# Side-chain swaps in a nanobody directed at an HPt domain-containing protein

The starting design was a 120-residue nanobody modelled against the helices of an HPt domain-containing protein from Gammaproteobacteria. All structures and binding effects described here were computed, and none was measured in a laboratory.

Target sequence: MRTFDLTAALGDRANQPEISRLLVAQLMTSNNEDTRKLRRAQEREQTQELNELAHRLAGMASLIHAHAVERACHQLEIACGESSVRKLADAVDDLVTALGELQCELHDWMTMTAPQGTAKS

Starting nanobody: QVQLQESGGGLVQAGGSLRLSCAASGRTDNIKIMAWFRQTPGKEREFVAAIYLASGATLYADSVKGRLTISRGNAKNTVSLQMNVLKPDDTAVYYCAALDISDKSVDVYWGQGTQVTVSS

Backbone model:
């Protein structure tokens, strides 16, 4: 079972494999930056920032059918509406874990779809 | 809606240089990536180079590494492709592309292309 679907986001444009590769590379970069932003906002107790990040990430996750990330985003949004530091920290940890798993799968996809003539190592 | 306009194409002798530019206009707030592709008659478009506008990180096709350089231009949402040590095989129509990525959609825009011809 795939953890994401590029055709959901790109439709027929996924027929250009280089366009898919550009999207995947952007997602990998954005995930790294968003992980750092999530940890910073958590450390600074910026609940509004955490909620905004969760909302944007849920949208991205929905576009590519990254369901585990989407579920974790919704749980973080719920936790942001509750006054529990422990629940908020747990929700951030769960989202970062889901992003990490998505990151690994995106990286594997990039490796498996490398352009013709590219030698591994 | 985004529109892309390429410029800088033309005729150049082998070993020469050209600099292509592409400017994006319209609703450009969510453009994250700008890229160059090229196409010769009878073949599919070939990826050349891309730049991630926020970070400046770049990607290149193996066939052009070291000879072609993509960079952000002086104007917002403008990129250029510096093409050095040009070969007849670099002859193609060069297309600019922009990836508009938001939490609601991914859209890909293409320019009309600019012809680059490298003579021996």
């Amino acid at each position: 079972m795939r953890t994401f679907d590029l055709t959901a986001a790109l439709g027929d444009r996924a027929n250009q494999p280089e366009i898919s590769r550009l999207l995947v590379a952007q997602l990998m970069t954005s995930n790294n930056e968003d992980t750092r932003k999530l940890r910073r906002a958590q450390e600074r107790e910026q609940t509004q920032e955490l909620n905004e990040l969760a909302h944007r990430l849920a949208g991205m996750a929905s576009l590519i059918h990254a369901h585990a990330v989407e579920r974790a985003c919704h749980q973080l949004e719920i936790a942001c509406g509750e006054s529990s530091v422990r629940k908020l920290a747990d929700a951030v940890d769960d989202l970062v874990t889901a992003l990490g798993e998505l990151q690994c799968e995106l990286h594997d996809w990039m490796t498996m779809t490398a352009p013709q003539g590219t030698a591994k190592s | 809606q985004v529109q892309l306009q390429e410029s800088g194409g033309g005729l150049v002798q082998a070993g020469g240089s050209l600099r292509l530019s592409c400017a994006a206009s319209g609703r450009t707030d969510n453009i994250k990536i700008m890229a160059w592709f090229r196409q010769t008659p009878g073949k599919e478009r070939e990826f050349v180079a891309a730049i991630y506008l926020a970070s400046g990180a770049t990607l290149y096709a193996d066939s052009v590494k070291g000879r072609l350089t993509i960079s952000r231009g002086n104007a917002k949402n403008t990129v250029s492709l510096q093409m050095n040590v040009l070969k007849p095989d670099d002859t193609a129509v060069y297309y600019c592309a922009a990836l508009d990525i938001s939490d609601k959609s991914v859209d890909v825009y293409w320019g009309q292309g600019t012809q680059v011809t490298v003579s021996s």

Numbering is sequential along each chain and follows no antibody scheme. The binder's CDR1 and CDR2 rested on target L22, A25 and Q26, while its framework residues F37, F47 and W110 covered target E18 and I19. CDR3 lay across target L10, I19, L22 and L23, with a backbone hydrogen bond from binder V106 to target R13. Each variant was made from, and compared with, the best design so far, called the baseline.

## CDR2 and the surface around target Q26

The first variant was K32L+Y52W+L59F. Binder K32 had rested on target Q26 and Y52 on target A25 and Q26, while L59 grazed target L22. According to the prediction, the swaps made the binder far worse at holding the target. No reliable pose emerged, so contacts could not explain the loss.

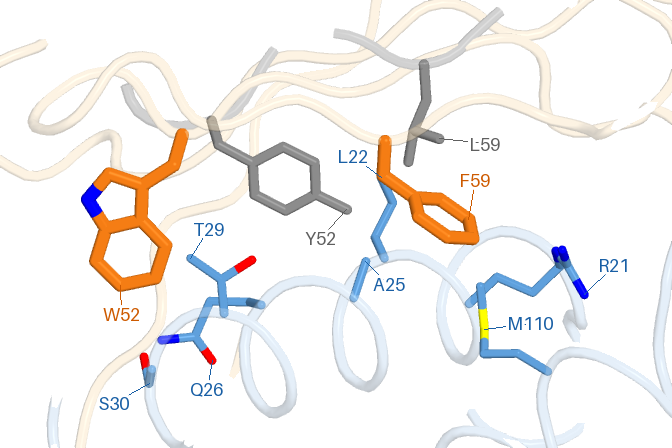
Y52W and L59F near target L22, A25, Q26 and T29, with old side chains gray, new ones orange and target residues blue. The close-ups each come from a single predicted structure, whose polar contacts are dashed; only those that persist from model to model count as bonds in the text.

Y52I+I101L+S102I replaced the same tyrosine along with binder I101, which lay against target L23 and Q26, and S102, which brushed target L63. Modelled binding was severely compromised, and the binder could not be placed with confidence. Losing the aromatic ring may have mattered, but the CDR3 swaps could also have been responsible.

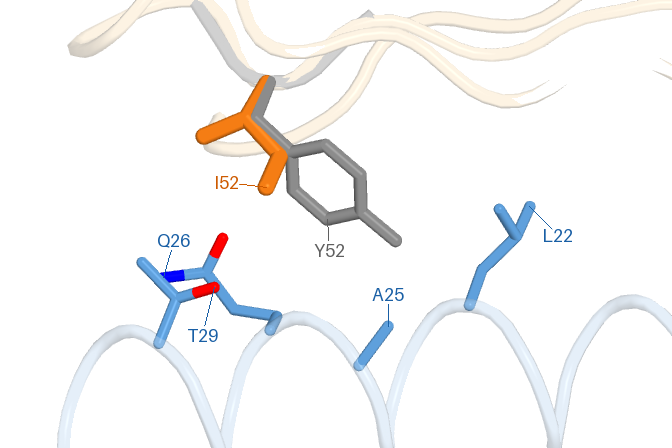
Y52I laid onto the earlier design's pose, beside target L22, A25, Q26 and T29.

Y52H+S102D+S105G exchanged the tyrosine and two binder serines that lightly touched target L63. This was likely a large setback. Again there was no trustworthy pose, and the effects of a smaller ring, an added charge and a more flexible backbone could not be separated.

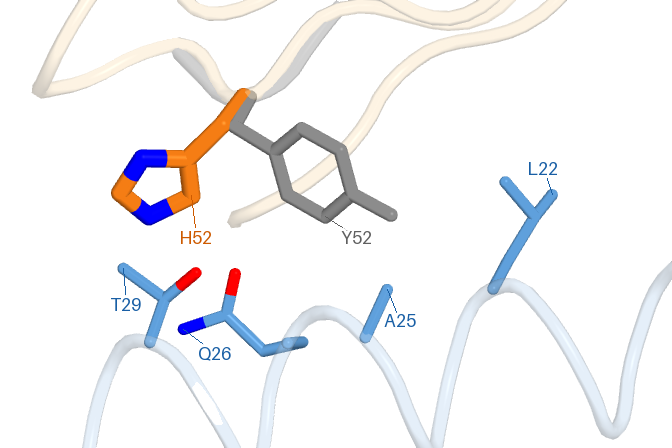
Y52H laid onto the earlier design's pose, with target L22, A25, Q26 and T29.

## CDR3 and the edge of CDR2

I101V+K104R+V106I made conservative swaps in CDR3. Binder I101 had contacted target L23 and Q26, K104 had skimmed target L63, and V106 had sat on target L10 and L23. With these installed, the nanobody was predicted to be a roughly equivalent binder. V101 made only faint contact, whereas I106 kept the backbone hydrogen bond and leaned on target L23 and L63. Packing lost at one site may have been recovered at others. The baseline stayed unchanged.

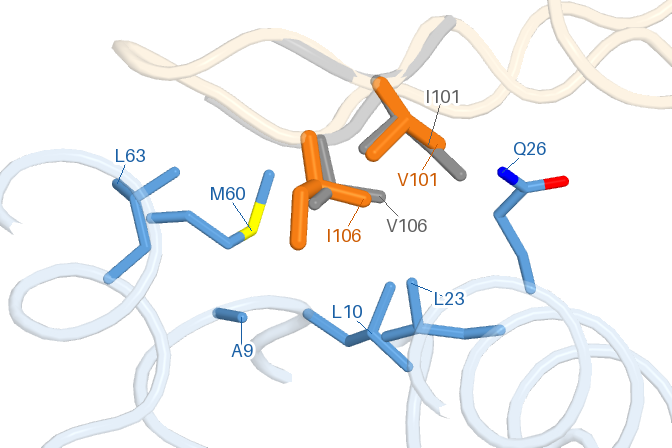
V106I and I101V among target L10, L23, Q26, M60 and L63.

A57N altered a CDR2 alanine with no steady target contact. Computed binding was on par with the baseline, and the swap was not kept. The asparagine found no partner either, which probably explained its lack of effect.

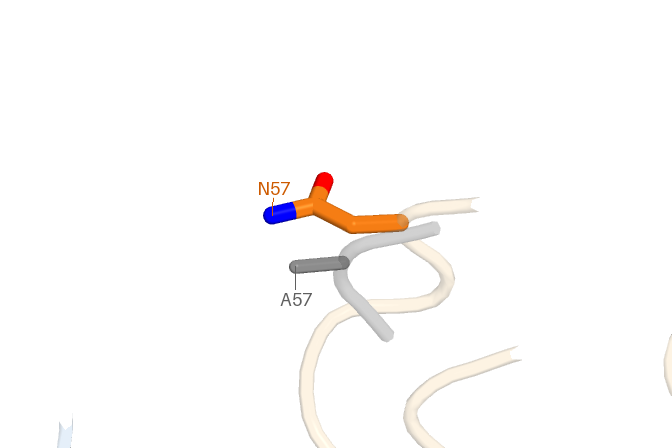
A57N, with no target residue close enough to be drawn.

V108L lengthened a CDR3 side chain that lay against target R13 and I19. According to the prediction, it made the binder worse at holding the target. Leucine touched the same two residues, and binder L99 added contact with target L23, so the contacts did not account for the decline. The starting design remained the baseline.

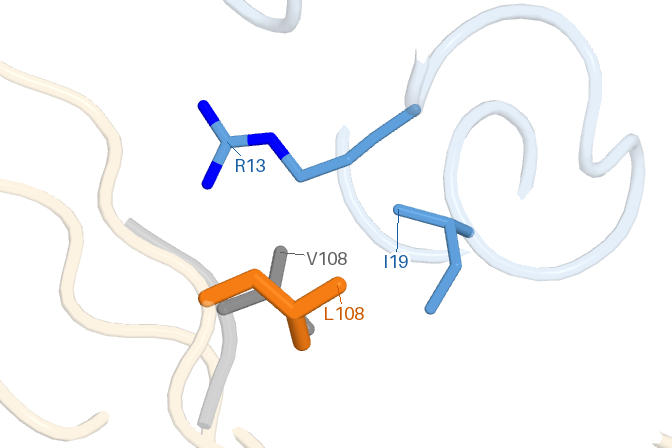
V108L beside target R13 and I19.

## The loops along the target helix from L22 to K37

I33S+Y52F+A54E spanned CDR1 and CDR2. Binder I33 had packed against target L22, Y52 had covered target A25 and Q26, and A54 had no steady partner. Binding was predicted to improve, and the variant became the baseline.

The pose shifted. Binder S33 hydrogen-bonded to target Q26, F52 spread over target L22, A25, Q26 and T29, and E54 formed a salt bridge with target K37. Binder L99 took up the contacts with target L23 and Q26 that I101 lost, and binder A50 left target L22. Polar pairings around a retained aromatic ring plausibly suited this partly polar helix, although no swap could be credited individually.

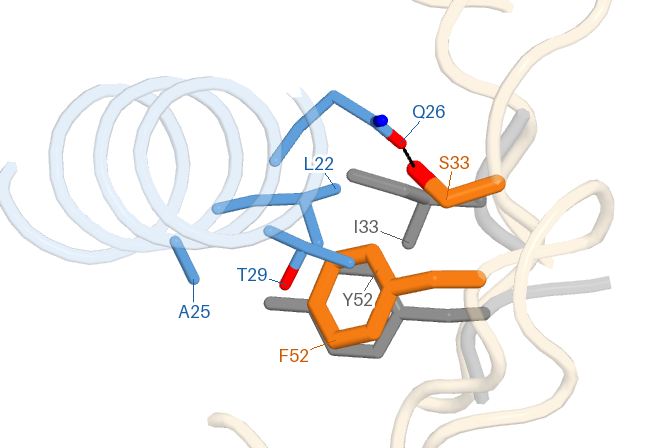
Y52F and I33S against target L22, A25, Q26 and T29.

S55Q replaced a CDR2 serine that only just reached target T29. It was likely an improvement and was carried forward. Glutamine lay along target T29 and E33, suggesting that its extra length bridged a gap while its amide suited the polar surroundings.

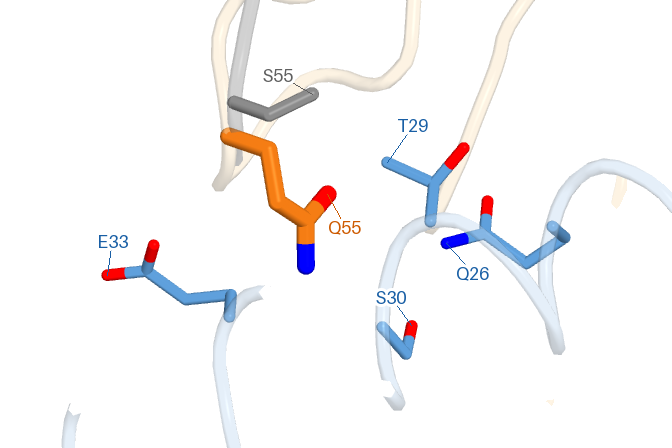
S55Q near target Q26, T29, S30 and E33.

Q55D+L99I changed that glutamine together with CDR3 residue L99, which sat on target L22, L23 and Q26. With both installed, the nanobody was expected to be a far inferior binder. No dependable pose was obtained. Aspartate might have been repelled by target E33, and isoleucine might have fitted poorly, but this variant could not distinguish the two.

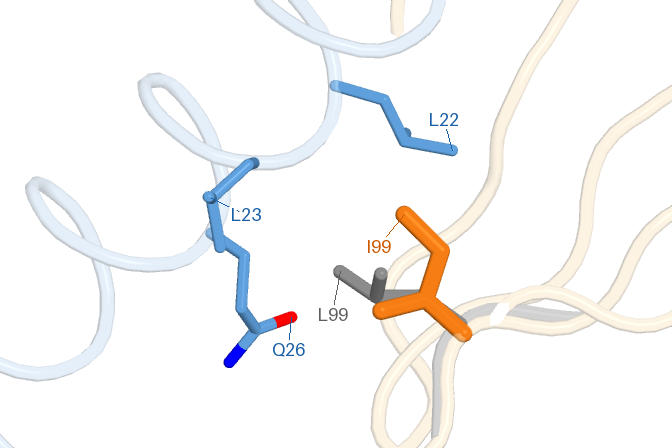
L99I beside target L22, L23 and Q26.

## The interface rim and the end of CDR3

M34R+K104G replaced a CDR1 methionine without steady target contact and the CDR3 lysine that skimmed target L63. Predicted binding was worse than that of the baseline. R34 made no steady contact, G104 still brushed target L63, and binder V106 gained packing there, leaving the loss unexplained by contacts. This methionine usually points into a nanobody's core, where a charge may have been disruptive.

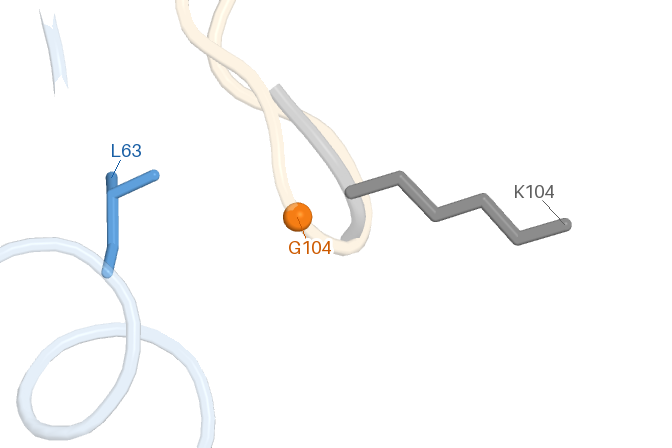
K104G near target L63.

A57N was tried on the current baseline, in which the alanine grazed target T29. According to the prediction, it left the binder about as good at holding the target, and it was not retained. Asparagine made the same marginal contact, consistent with a position that contributed little, although binder A35 lost its contact with target L22.

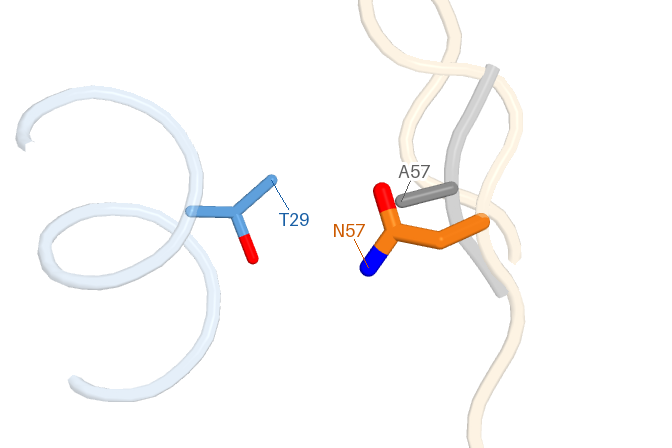
A57N near target T29.

K104G+V108L paired removal of the lysine near target L63 with extension of binder V108, which now packed only against target I19. Modelled binding improved, and both swaps entered the baseline. G104 still made only slight contact, while L108 covered target E18 and I19. Binder V106 added target I19 and L63, W110 moved from target I19 to E18, and L99 lost target L23.

Each swap had earlier appeared in a variant predicted to be worse, V108L on its own. The shifted pose or a more flexible loop may have made room for leucine, but neither explanation was isolated.

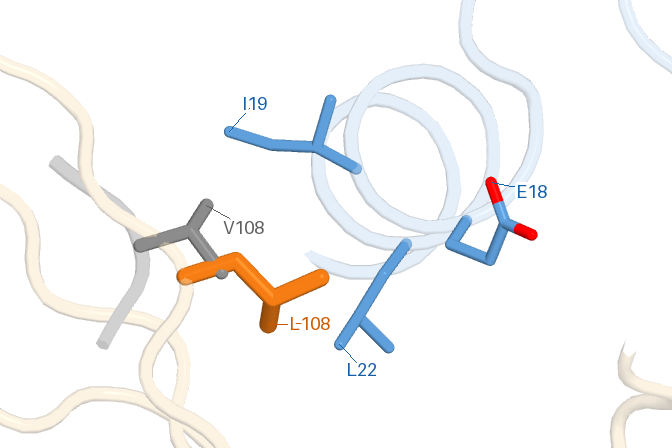
V108L with target E18, I19 and L22.

## CDR3 against the target's hydrophobic patch

L99I alone altered the binder leucine that now rested on target L22 and Q26. It was likely a large setback. Isoleucine retained only target L22, binder D107 lost a salt bridge with target R13, and binder L108 lost target E18. Branching next to the backbone probably shortened the side chain's reach and disturbed the rest of CDR3.

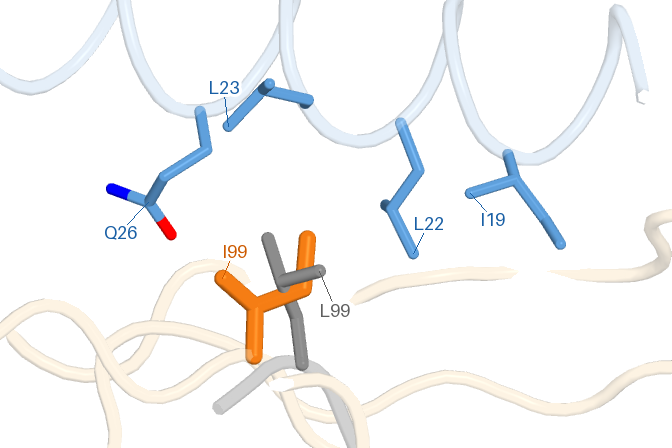
L99I among target I19, L22, L23 and Q26.

L99M put an unbranched side chain at the same site on target L22 and Q26. With it installed, the nanobody was predicted to be an inferior binder. Methionine kept both contacts and added target L23, but framework contacts rearranged, binder Q55 lost a hydrogen bond to target S30, and V106 lost target I19. Leucine's shape thus seemed to matter beyond its hydrophobicity.

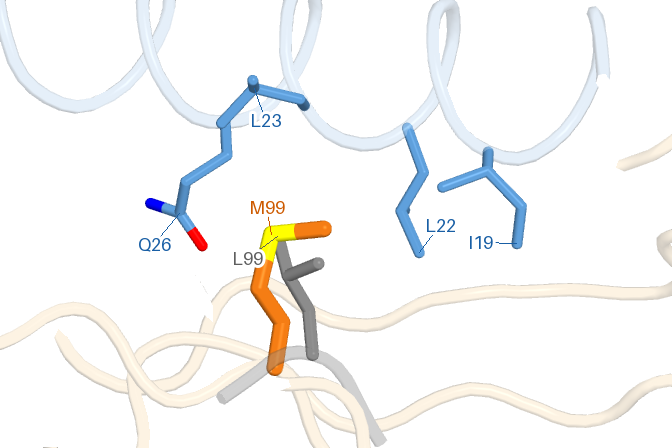
L99M among target I19, L22, L23 and Q26.

V106M lengthened the binder valine nestled among target L10, I19, L23 and L63. Computed binding was far worse than that of the baseline. Methionine kept the backbone hydrogen bond and reached target A9, but gave up target I19 and L63. The binder also lost the D107 salt bridge, the Q55 hydrogen bond and the contact of L99 with target L22. The longer chain probably fitted less compactly and displaced its neighbours.

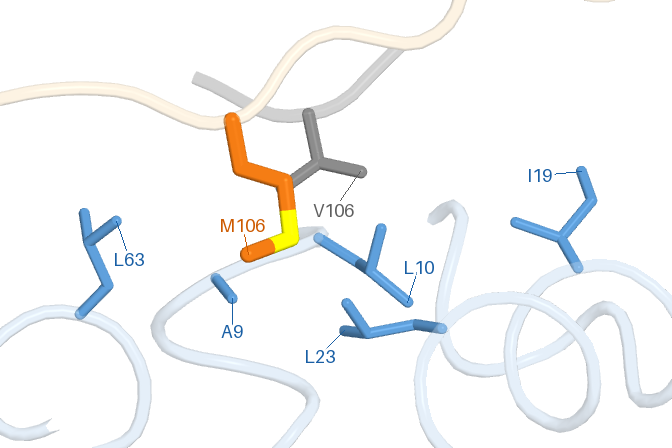
V106M among target A9, L10, I19, L23 and L63.

## The interface as a whole

The best design carried I33S+Y52F+A54E+S55Q+K104G+V108L. It was predicted to bind far better than the starting design, and its interface was modelled with confidence.

Final nanobody: QVQLQESGGGLVQAGGSLRLSCAASGRTDNIKSMAWFRQTPGKEREFVAAIFLEQGATLYADSVKGRLTISRGNAKNTVSLQMNVLKPDDTAVYYCAALDISDGSVDLYWGQGTQVTVSS

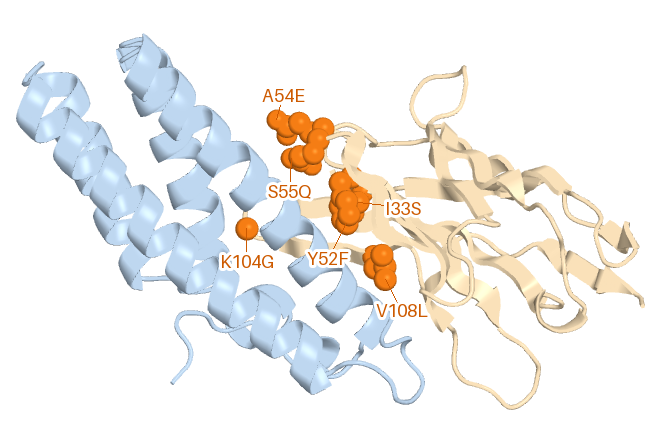
The whole final complex, with the target pale blue, the binder pale orange and side chains that differ from the start as orange spheres.

The predictions favored a binder that covered the target's hydrophobic patch with closely fitting aliphatic side chains: leucine at 99 on target L22 and neighbouring Q26, a compact branched residue at 106 among target L10, I19, L23 and L63, and leucine at 108, at least alongside G104 in the final pose. Binder F37 and W110 flanked this patch at target E18, while the V106 backbone and acidic D107 held target R13.

Along the more polar stretch of helix, they favored a combination of a small hydrogen-bonding residue at binder position 33 for target Q26, phenylalanine at 52 over target A25, Q26 and T29, and an acid at 54 for target K37. Glutamine at 55 extended the contact to target S30 and E33. They offered no gain from asparagine at 57 and argued against isoleucine or methionine at 99 and methionine at 106. Tryptophan, isoleucine or histidine at 52, aspartate at 55 and arginine at 34 were also disfavored, though only in combination with other swaps.